The target was a RapZ C-terminal domain-containing protein, and the binder was a 94-residue helical miniprotein.

Target sequence: MAVLFQSFGFKNGIPSDADFIFDVRCLPNPFWVESLRVHTGLEEPVIDFLKDDPAVTEMVSDISAFIEKWLPRFESAQRSYMTIAIGCTGGQHRSVYICKTLGELFTSKLERVQVRHRELHE

Starting binder: NEFLKKIEEVYDKYEELLKKAKSVEEVEKVAKQFEQKIDEVMKEIYEEFGGGPYGFMESYDAENNPEFREAEKKILEVTLKFEDLVDELFRRFH

Here is the predicted structure of the unmutated complex.
Amino acid sequence: MAVLFQSFGFKNGIPSDADFIFDVRCLPNPFWVESLRVHTGLEEPVIDFLKDDPAVTEMVSDISAFIEKWLPRFESAQRSYMTIAIGCTGGQHRSVYICKTLGELFTSKLERVQVRHRELHE
Amino acid sequence: NEFLKKIEEVYDKYEELLKKAKSVEEVEKVAKQFEQKIDEVMKEIYEEFGGGPYGFMESYDAENNPEFREAEKKILEVTLKFEDLVDELFRRFH
């Protein structure tokens, strides 16, 4: 069983192939902090901003628990893949950080985990 | 739709405050207040139409509610407009 975590920006449309979509725009937005705007959720300044926020930590924990609850149901339905899309406004900060963090958490628990950042050029 | 009017009222209020800001610090303060108010409206929208505090959909095509989608689209519209104003002011104060 494999999981794909995909970050996206709502401004560029919701991905049509996701099994579950999580809207994380309720979390603190680094865009409102002038020094953070130029960075992505993969870069230290944004990571430090988000990892220290209790609501961000709680969101990651809740999404993790949701995945662990529903993953066995996908296996029982003979699905080989579960796609989790995480969205914020621009797809640069919050969704990127959360997808990266979820990918790291599940890599030790599953045989195959993929992370894709739709709005980043890699 | 009562959410559309509420969203517009929040945007109009904080646009006015934002235009009075005279420093990066004041812009950041107003933007945080805007964020808090929009978050309150988003919570109401999800409670009315969609679900829990982190906003969750099983599938885009399977569980769409037209009224939810219209309210969400309006949130996105005003947020992007506000981001443009904030970005302009940050450039102005540099």

The target's site included a strand (Phe20 to Asp23), neighboring Phe66, and a stretch from Arg25 to Arg37 containing Trp32. The binder met it with helices 2 and 4 and a loop. All structures and outcomes were computed, with binding judged from predicted complexes rather than measured.

## Step 1: Positions 35, 39 and 75

The binder received Glu35→Gln, Asp39→Gly and Ile75→Ala. On the target, Glu35 had hydrogen-bonded to Asn29 and Trp32, Asp39 had touched Cys26, and Ile75 had grazed Arg25. Through these mutations, predicted affinity held steady. Gln35 added hydrogen bonds to the target's backbone at Cys26 and Leu27, while Gly39 and Ala75 lost contact, so gains and losses perhaps cancelled.

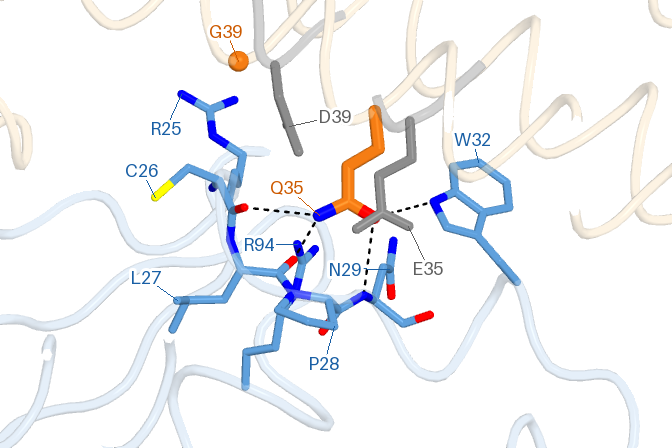
Glu35→Gln and Asp39→Gly near target Cys26, Asn29 and Trp32, with old side chains gray, new ones orange and target residues blue. In every panel, a dashed line is a polar contact in that particular model; only those that persist from model to model count as bonds in the text.

## Step 2: Positions 34, 76 and 83

Phe34→Tyr, Leu76→Tyr and Glu83→Asp came together. Phe34 had rested against target Trp32, Leu76 against Phe10 and Lys11, and Glu83 against Phe31 and Trp32. Relative to the best design so far, predicted affinity fell sharply. The variant could not be placed reliably on the target, leaving no contacts to explain why.

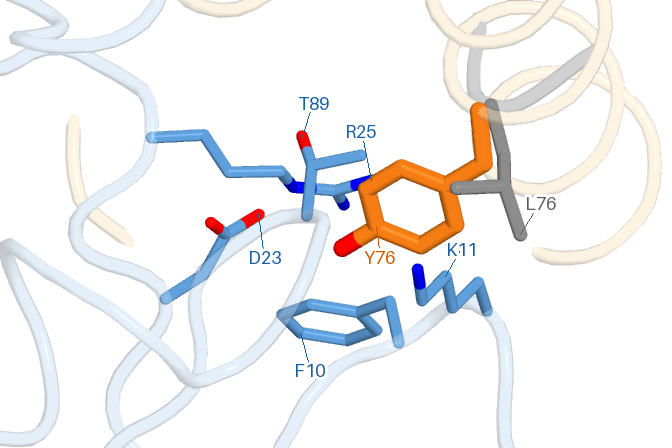
Leu76→Tyr, laid onto the earlier design's pose, near target Phe10 and Lys11.

## Step 3: Position 56

Phe56→Gly removed a ring that had nestled among target Phe20, Phe22 and Phe66. The modeled complex suggested looser binding. Gly56 only skimmed the strand, and binder Gly55 lost its backbone hydrogen bond to target Asp23. The side chain had probably both covered the aromatic patch and steadied the loop.

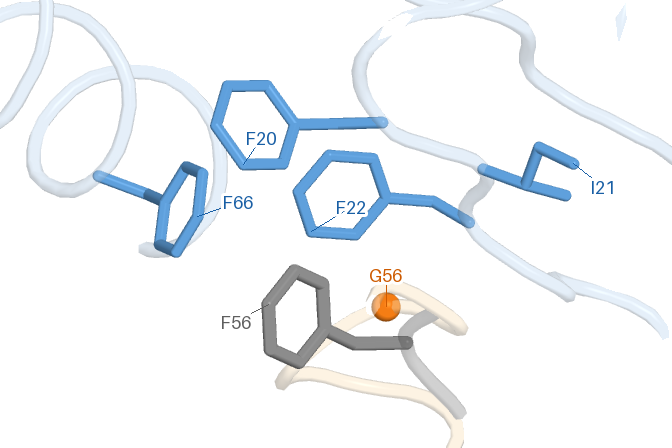
Phe56→Gly beside target Phe20, Phe22 and Phe66.

## Step 4: Positions 35, 39 and 82

Glu35→Gln and Asp39→Gly, at the positions facing target Asn29, Trp32 and Cys26, returned with Phe82→Leu. Phe82 had leaned on target Trp32. Per the model, affinity probably rose greatly, and all three mutations were carried forward.

Gln35 hydrogen-bonded to the target's Arg25 backbone and to Trp32, Gly39 brushed Cys26, and Leu82 still met Trp32. Unlike glutamate, glutamine can donate hydrogen bonds to backbone carbonyls. Yet that alone had not sufficed in step 1: perhaps leucine fitted better beside Trp32, or Ile75→Ala had masked a gain.

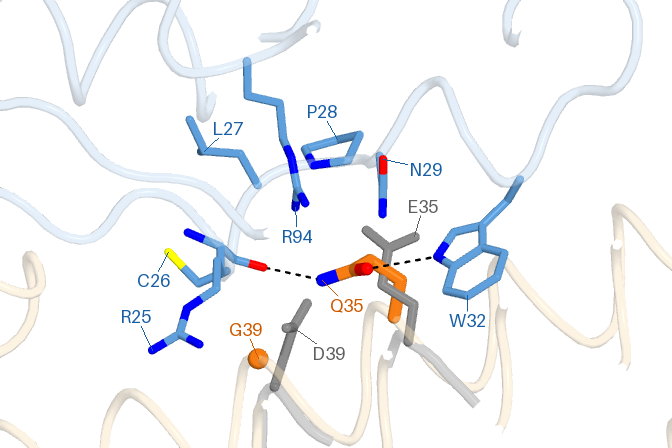
Glu35→Gln and Asp39→Gly near target Arg25, Cys26, Asn29 and Trp32.

## Step 5: Positions 57, 59 and 83

Next came Met57→Leu, Ser59→Thr and Glu83→Met. Met57 had paired its backbone with target Ile21, Ser59 had hovered nearby, and Glu83 had lain against Phe31 and Trp32. The predicted change in binding was negligible. Leu57 kept the pairing, Thr59 stayed peripheral, and Met83 held both aromatic contacts while reaching target Thr89. Length may have mattered more than charge at position 83.

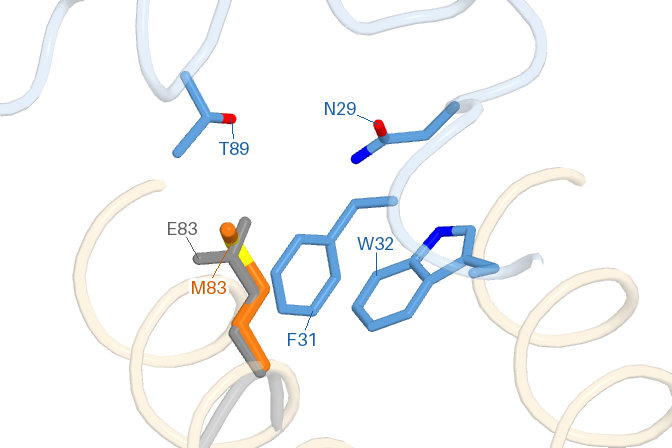
Glu83→Met near target Phe31, Trp32 and Thr89.

## Step 6: Positions 75, 87 and 90

This step combined Ile75→Gln, Asp87→Met and Phe90→Pro. Ile75 had grazed target Arg25, Asp87 had formed a salt bridge with Arg37, and Phe90 had covered Glu34 and Arg37. The model indicated that the binder might well bind far less avidly. Gln75 gained a hydrogen bond to target Arg25, but Met87 could not make the salt bridge and Pro90 lost contact. Proline may also have disturbed helix 4.

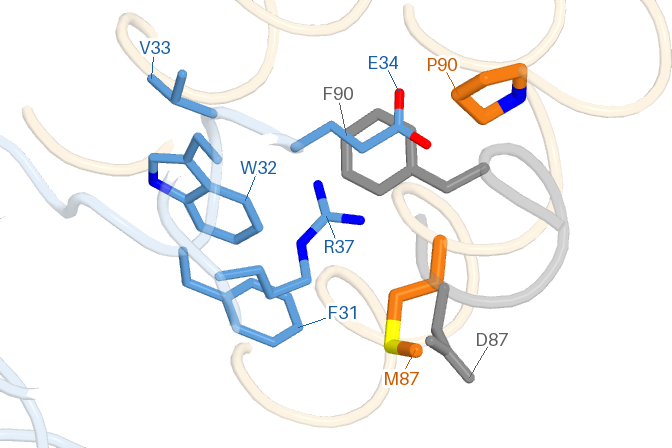
Asp87→Met and Phe90→Pro near target Phe31, Glu34 and Arg37.

## Step 7: Position 57

Met57→Leu was tried alone, at the residue hydrogen-bonded to target Ile21. Predicted affinity held steady through the change. The bond persisted, presumably because it joined backbone atoms that either residue could supply.

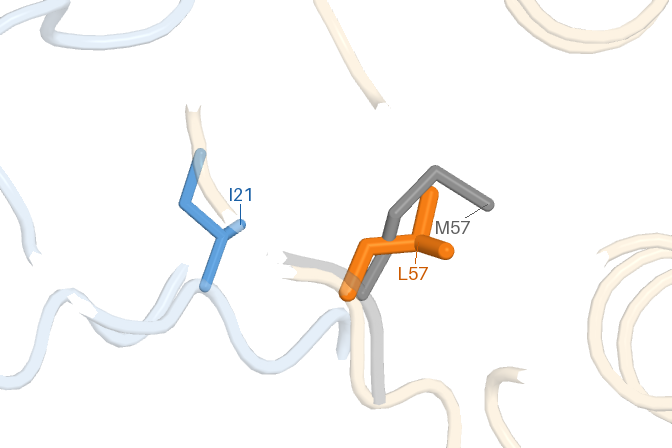
Met57→Leu beside target Ile21.

## Step 8: Positions 56 and 58

Phe56→Tyr and Glu58→Asp altered the loop, where Phe56 had met target Phe20, Phe22 and Phe66, and Glu58 had touched Phe20. Computed affinity stayed at the level of the best design so far. Both positions let go of target Phe20, but Tyr56 still covered Phe22 and Phe66, which apparently sufficed.

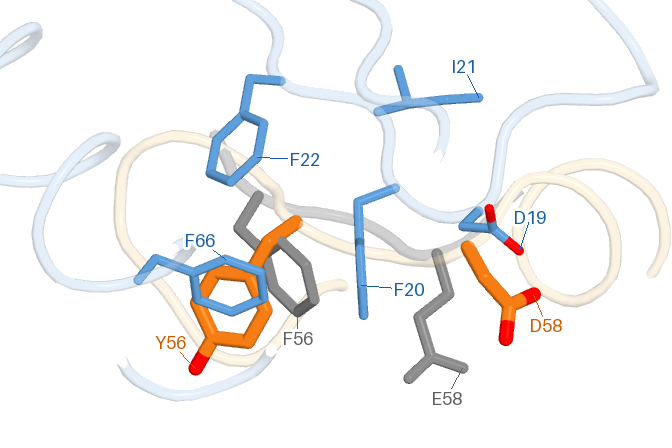
Phe56→Tyr and Glu58→Asp near target Phe20, Phe22 and Phe66.

## Step 9: Positions 55, 82 and 90

The mutations were Gly55→Lys, Leu82→Val and Phe90→Leu. Gly55 had paired with target Asp23, Leu82 had touched Trp32, and Phe90 had spanned Glu34 and Arg37. The modeled complex suggested much looser binding. Lys55 and Val82 preserved their predecessors' contacts, but Leu90 and binder Val24 both lost target Glu34. Losing the ring was a plausible cause, though it was not isolated.

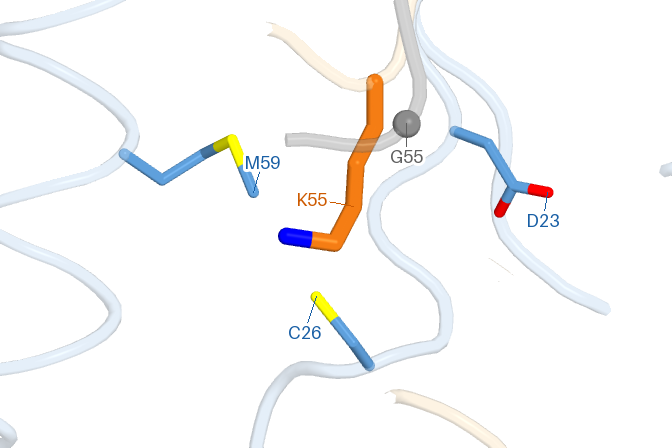
Gly55→Lys near target Asp23, Cys26 and Met59.

## Step 10: Position 56

Phe56→Ile replaced the ring lying among target Phe20, Phe22 and Phe66. Per the model, affinity was probably unaltered. Ile56 still reached target Phe22 and Phe66. Alongside the glycine and tyrosine variants, this implied that the patch needed hydrophobic bulk, not necessarily a ring.

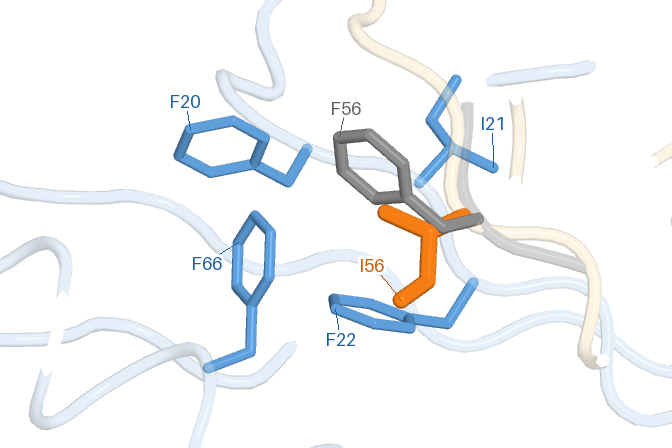
Phe56→Ile beside target Phe20, Phe22 and Phe66.

## Step 11: Positions 82 and 90

Leu82→Asp and Phe90→Lys put charges where the binder had touched target Trp32, Glu34 and Arg37. The predicted change in binding was a large decrease. Asp82 hardly reached target Trp32, while Lys90 hydrogen-bonded to that residue's backbone but sat near the positive Arg37. Binder Val24 and Glu28 also lost their contacts. Lost hydrophobic cover and charge repulsion could both have contributed.

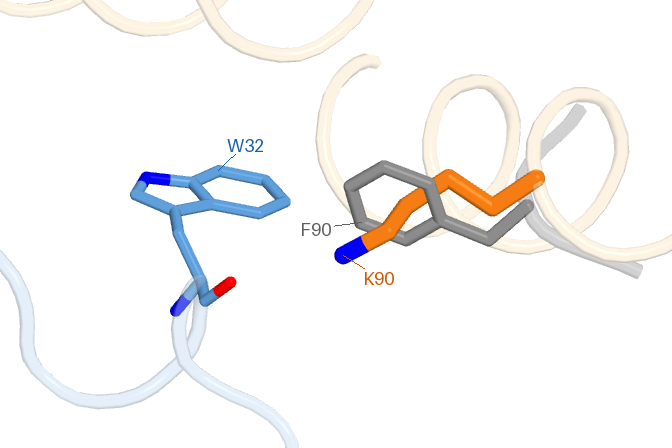
Phe90→Lys near target Trp32, with the old binder laid onto the new pose.

## Step 12: Position 59

Ser59→Met lengthened a residue that had only skirted the target around Pro15 and Ile21. The model suggested that the binder might well bind just as before. Met59 settled against target Ile21, a contact perhaps too peripheral to matter.

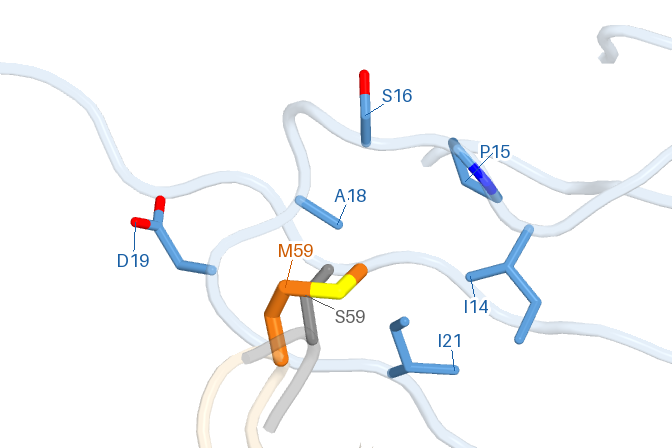
Ser59→Met near target Pro15, Ala18 and Ile21.

## Step 13: Positions 42 and 55

Met42→Ile accompanied Gly55→Leu. Met42 had lain against target Arg25 and Cys26, and Gly55 had paired with Asp23. Through these mutations predicted affinity rose, and both were kept.

Ile42 retained its contacts, while Leu55 gave up the backbone bond and occupied the target's Phe20, Phe22 and Phe66 patch. Binder Tyr54 now paired with target Asp23, suggesting that the loop had slid along the strand. That rearrangement may have helped, though neither mutation was tried alone.

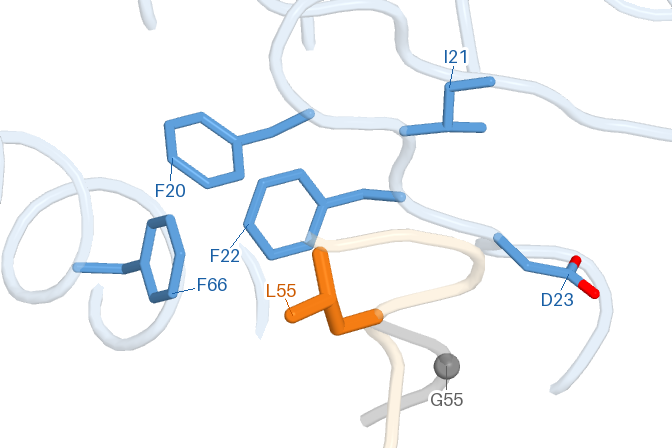
Gly55→Leu near target Phe20, Phe22, Asp23 and Phe66.

## Step 14: Position 58

Glu58→Ile changed a residue that by then had no lasting contact with the target. Against the best design so far, it raised predicted affinity and was carried forward.

Ile58 lay against target Phe10 and Ile21 and paired with the Ile21 backbone. The loop shifted again: binder Phe56 took over the bond to target Asp23, and binder Pro53 reached target Phe66. Isoleucine is hydrophobic and favors extended backbones, which likely suited this strand edge.

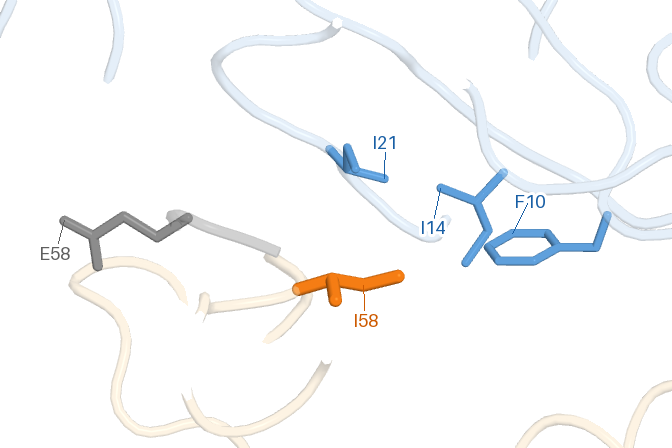
Glu58→Ile near target Phe10, Ile14 and Ile21, with the old binder laid onto the new pose.

## Step 15: Positions 35, 80 and 83

Gln35→Ile, Leu80→Tyr and Glu83→Asn came together. Gln35 had hydrogen-bonded to target Arg25, Leu27 and Trp32, Leu80 had touched Lys11 and Thr89, and Glu83 had met Phe31 and Trp32. The modeled complex suggested far looser binding. Ile35 touched only target Trp32, Tyr80 kept its contacts, and Asn83 traded packing against Trp32 for a hydrogen bond. Losing the glutamine's hydrogen bonds was a likely, unproven cause.

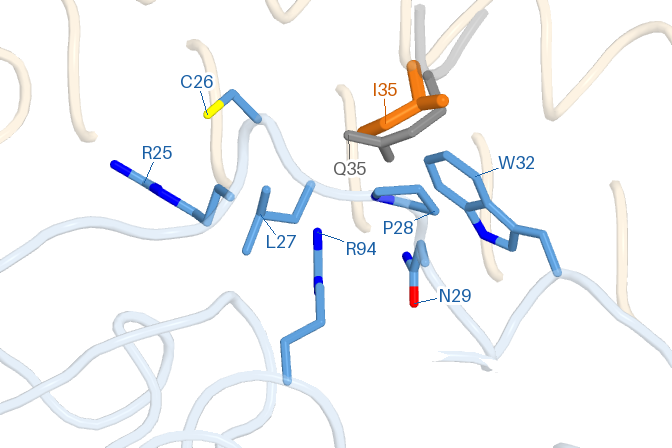
Gln35→Ile near target Arg25, Leu27, Asn29 and Trp32.

## Step 16: Positions 56 and 75

Phe56→Gly was combined with Ile75→Ala. Phe56 had by then paired with target Asp23 and touched Cys26 and Met59, while Ile75 had grazed Arg25. Per the model, affinity probably dropped. Gly56 kept only the backbone bond, and Ala75 lost contact. As in step 3, missing bulk at position 56 seemed the likelier cause.

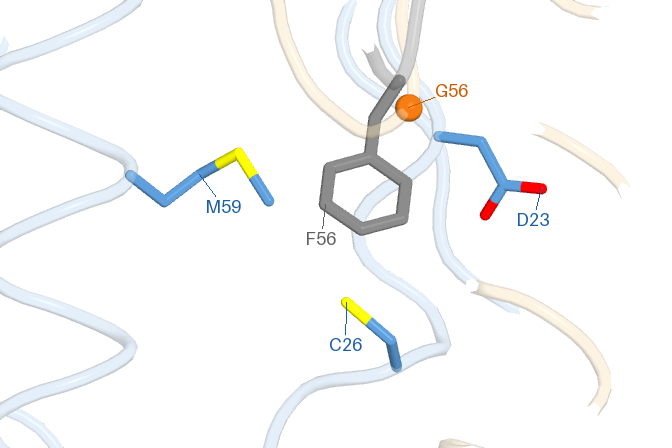
Phe56→Gly near target Asp23, Cys26 and Met59.

## Step 17: Position 18

Leu18→Val altered a helix 1 residue lying away from the interface. No appreciable change in binding was predicted. Val18 also stayed clear of the target, presumably explaining the indifference.

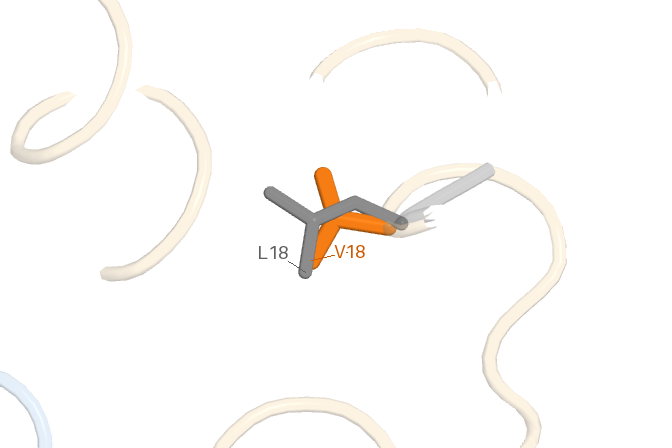
Leu18→Val, with no target residue close enough to be drawn.

## Step 18: Positions 6, 32 and 59

The binder received Lys6→Glu, Lys32→Gln and Ser59→Thr. Only Lys32 had reached the target, brushing Trp32 and Val33. By the prediction, the binder might well bind as before. Gln32 brushed the same residues and the others stayed clear, so the interface probably registered little difference.

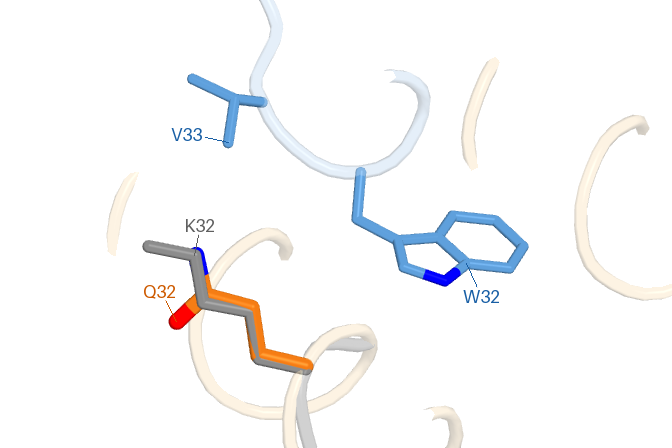
Lys32→Gln near target Trp32 and Val33.

## What the target wanted

The best design came from step 14 and was predicted, with a confident interface, to bind far better than the start. It carried Glu35→Gln, Asp39→Gly, Met42→Ile, Gly55→Leu, Glu58→Ile and Phe82→Leu.

Final binder: NEFLKKIEEVYDKYEELLKKAKSVEEVEKVAKQFQQKIGEVIKEIYEEFGGGPYLFMISYDAENNPEFREAEKKILEVTLKLEDLVDELFRRFH

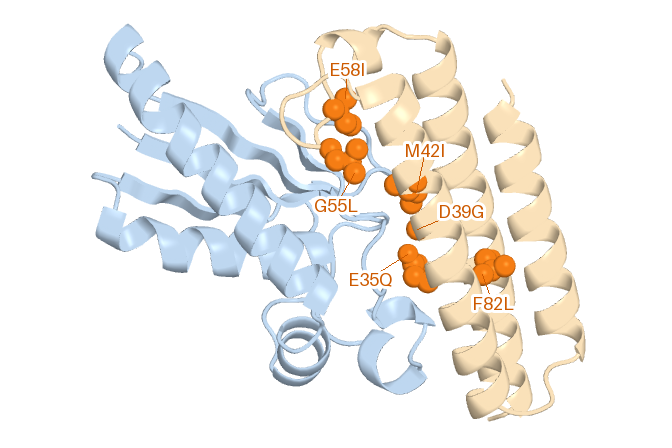
The final complex, with the target pale blue, the binder pale orange and side chains that differ from the start as orange spheres.

The predictions favored a binder loop that paired with the target's strand at Ile21 and Asp23 while covering the hydrophobic surface beside it. That meant a bulky side chain at position 56 and isoleucine at 58, with Met57 ultimately filling the target's aromatic patch.

Around target Trp32, they favored hydrogen-bonding Gln35, hydrophobic Phe34 and Leu82, and a long side chain at 83. Near target Arg37, they favored acidic Asp87 and aromatic Phe90. These preferences were less certain, since they rested on combined mutations. Binder positions 6, 18, 32 and 59 tolerated the changes tried.

The predictions argued against glycine at 56 and, more tentatively, against replacing Phe90, shortening residue 83, removing the hydrogen bonds at 35, putting a charge at 82, or placing a positive side chain beside target Arg37.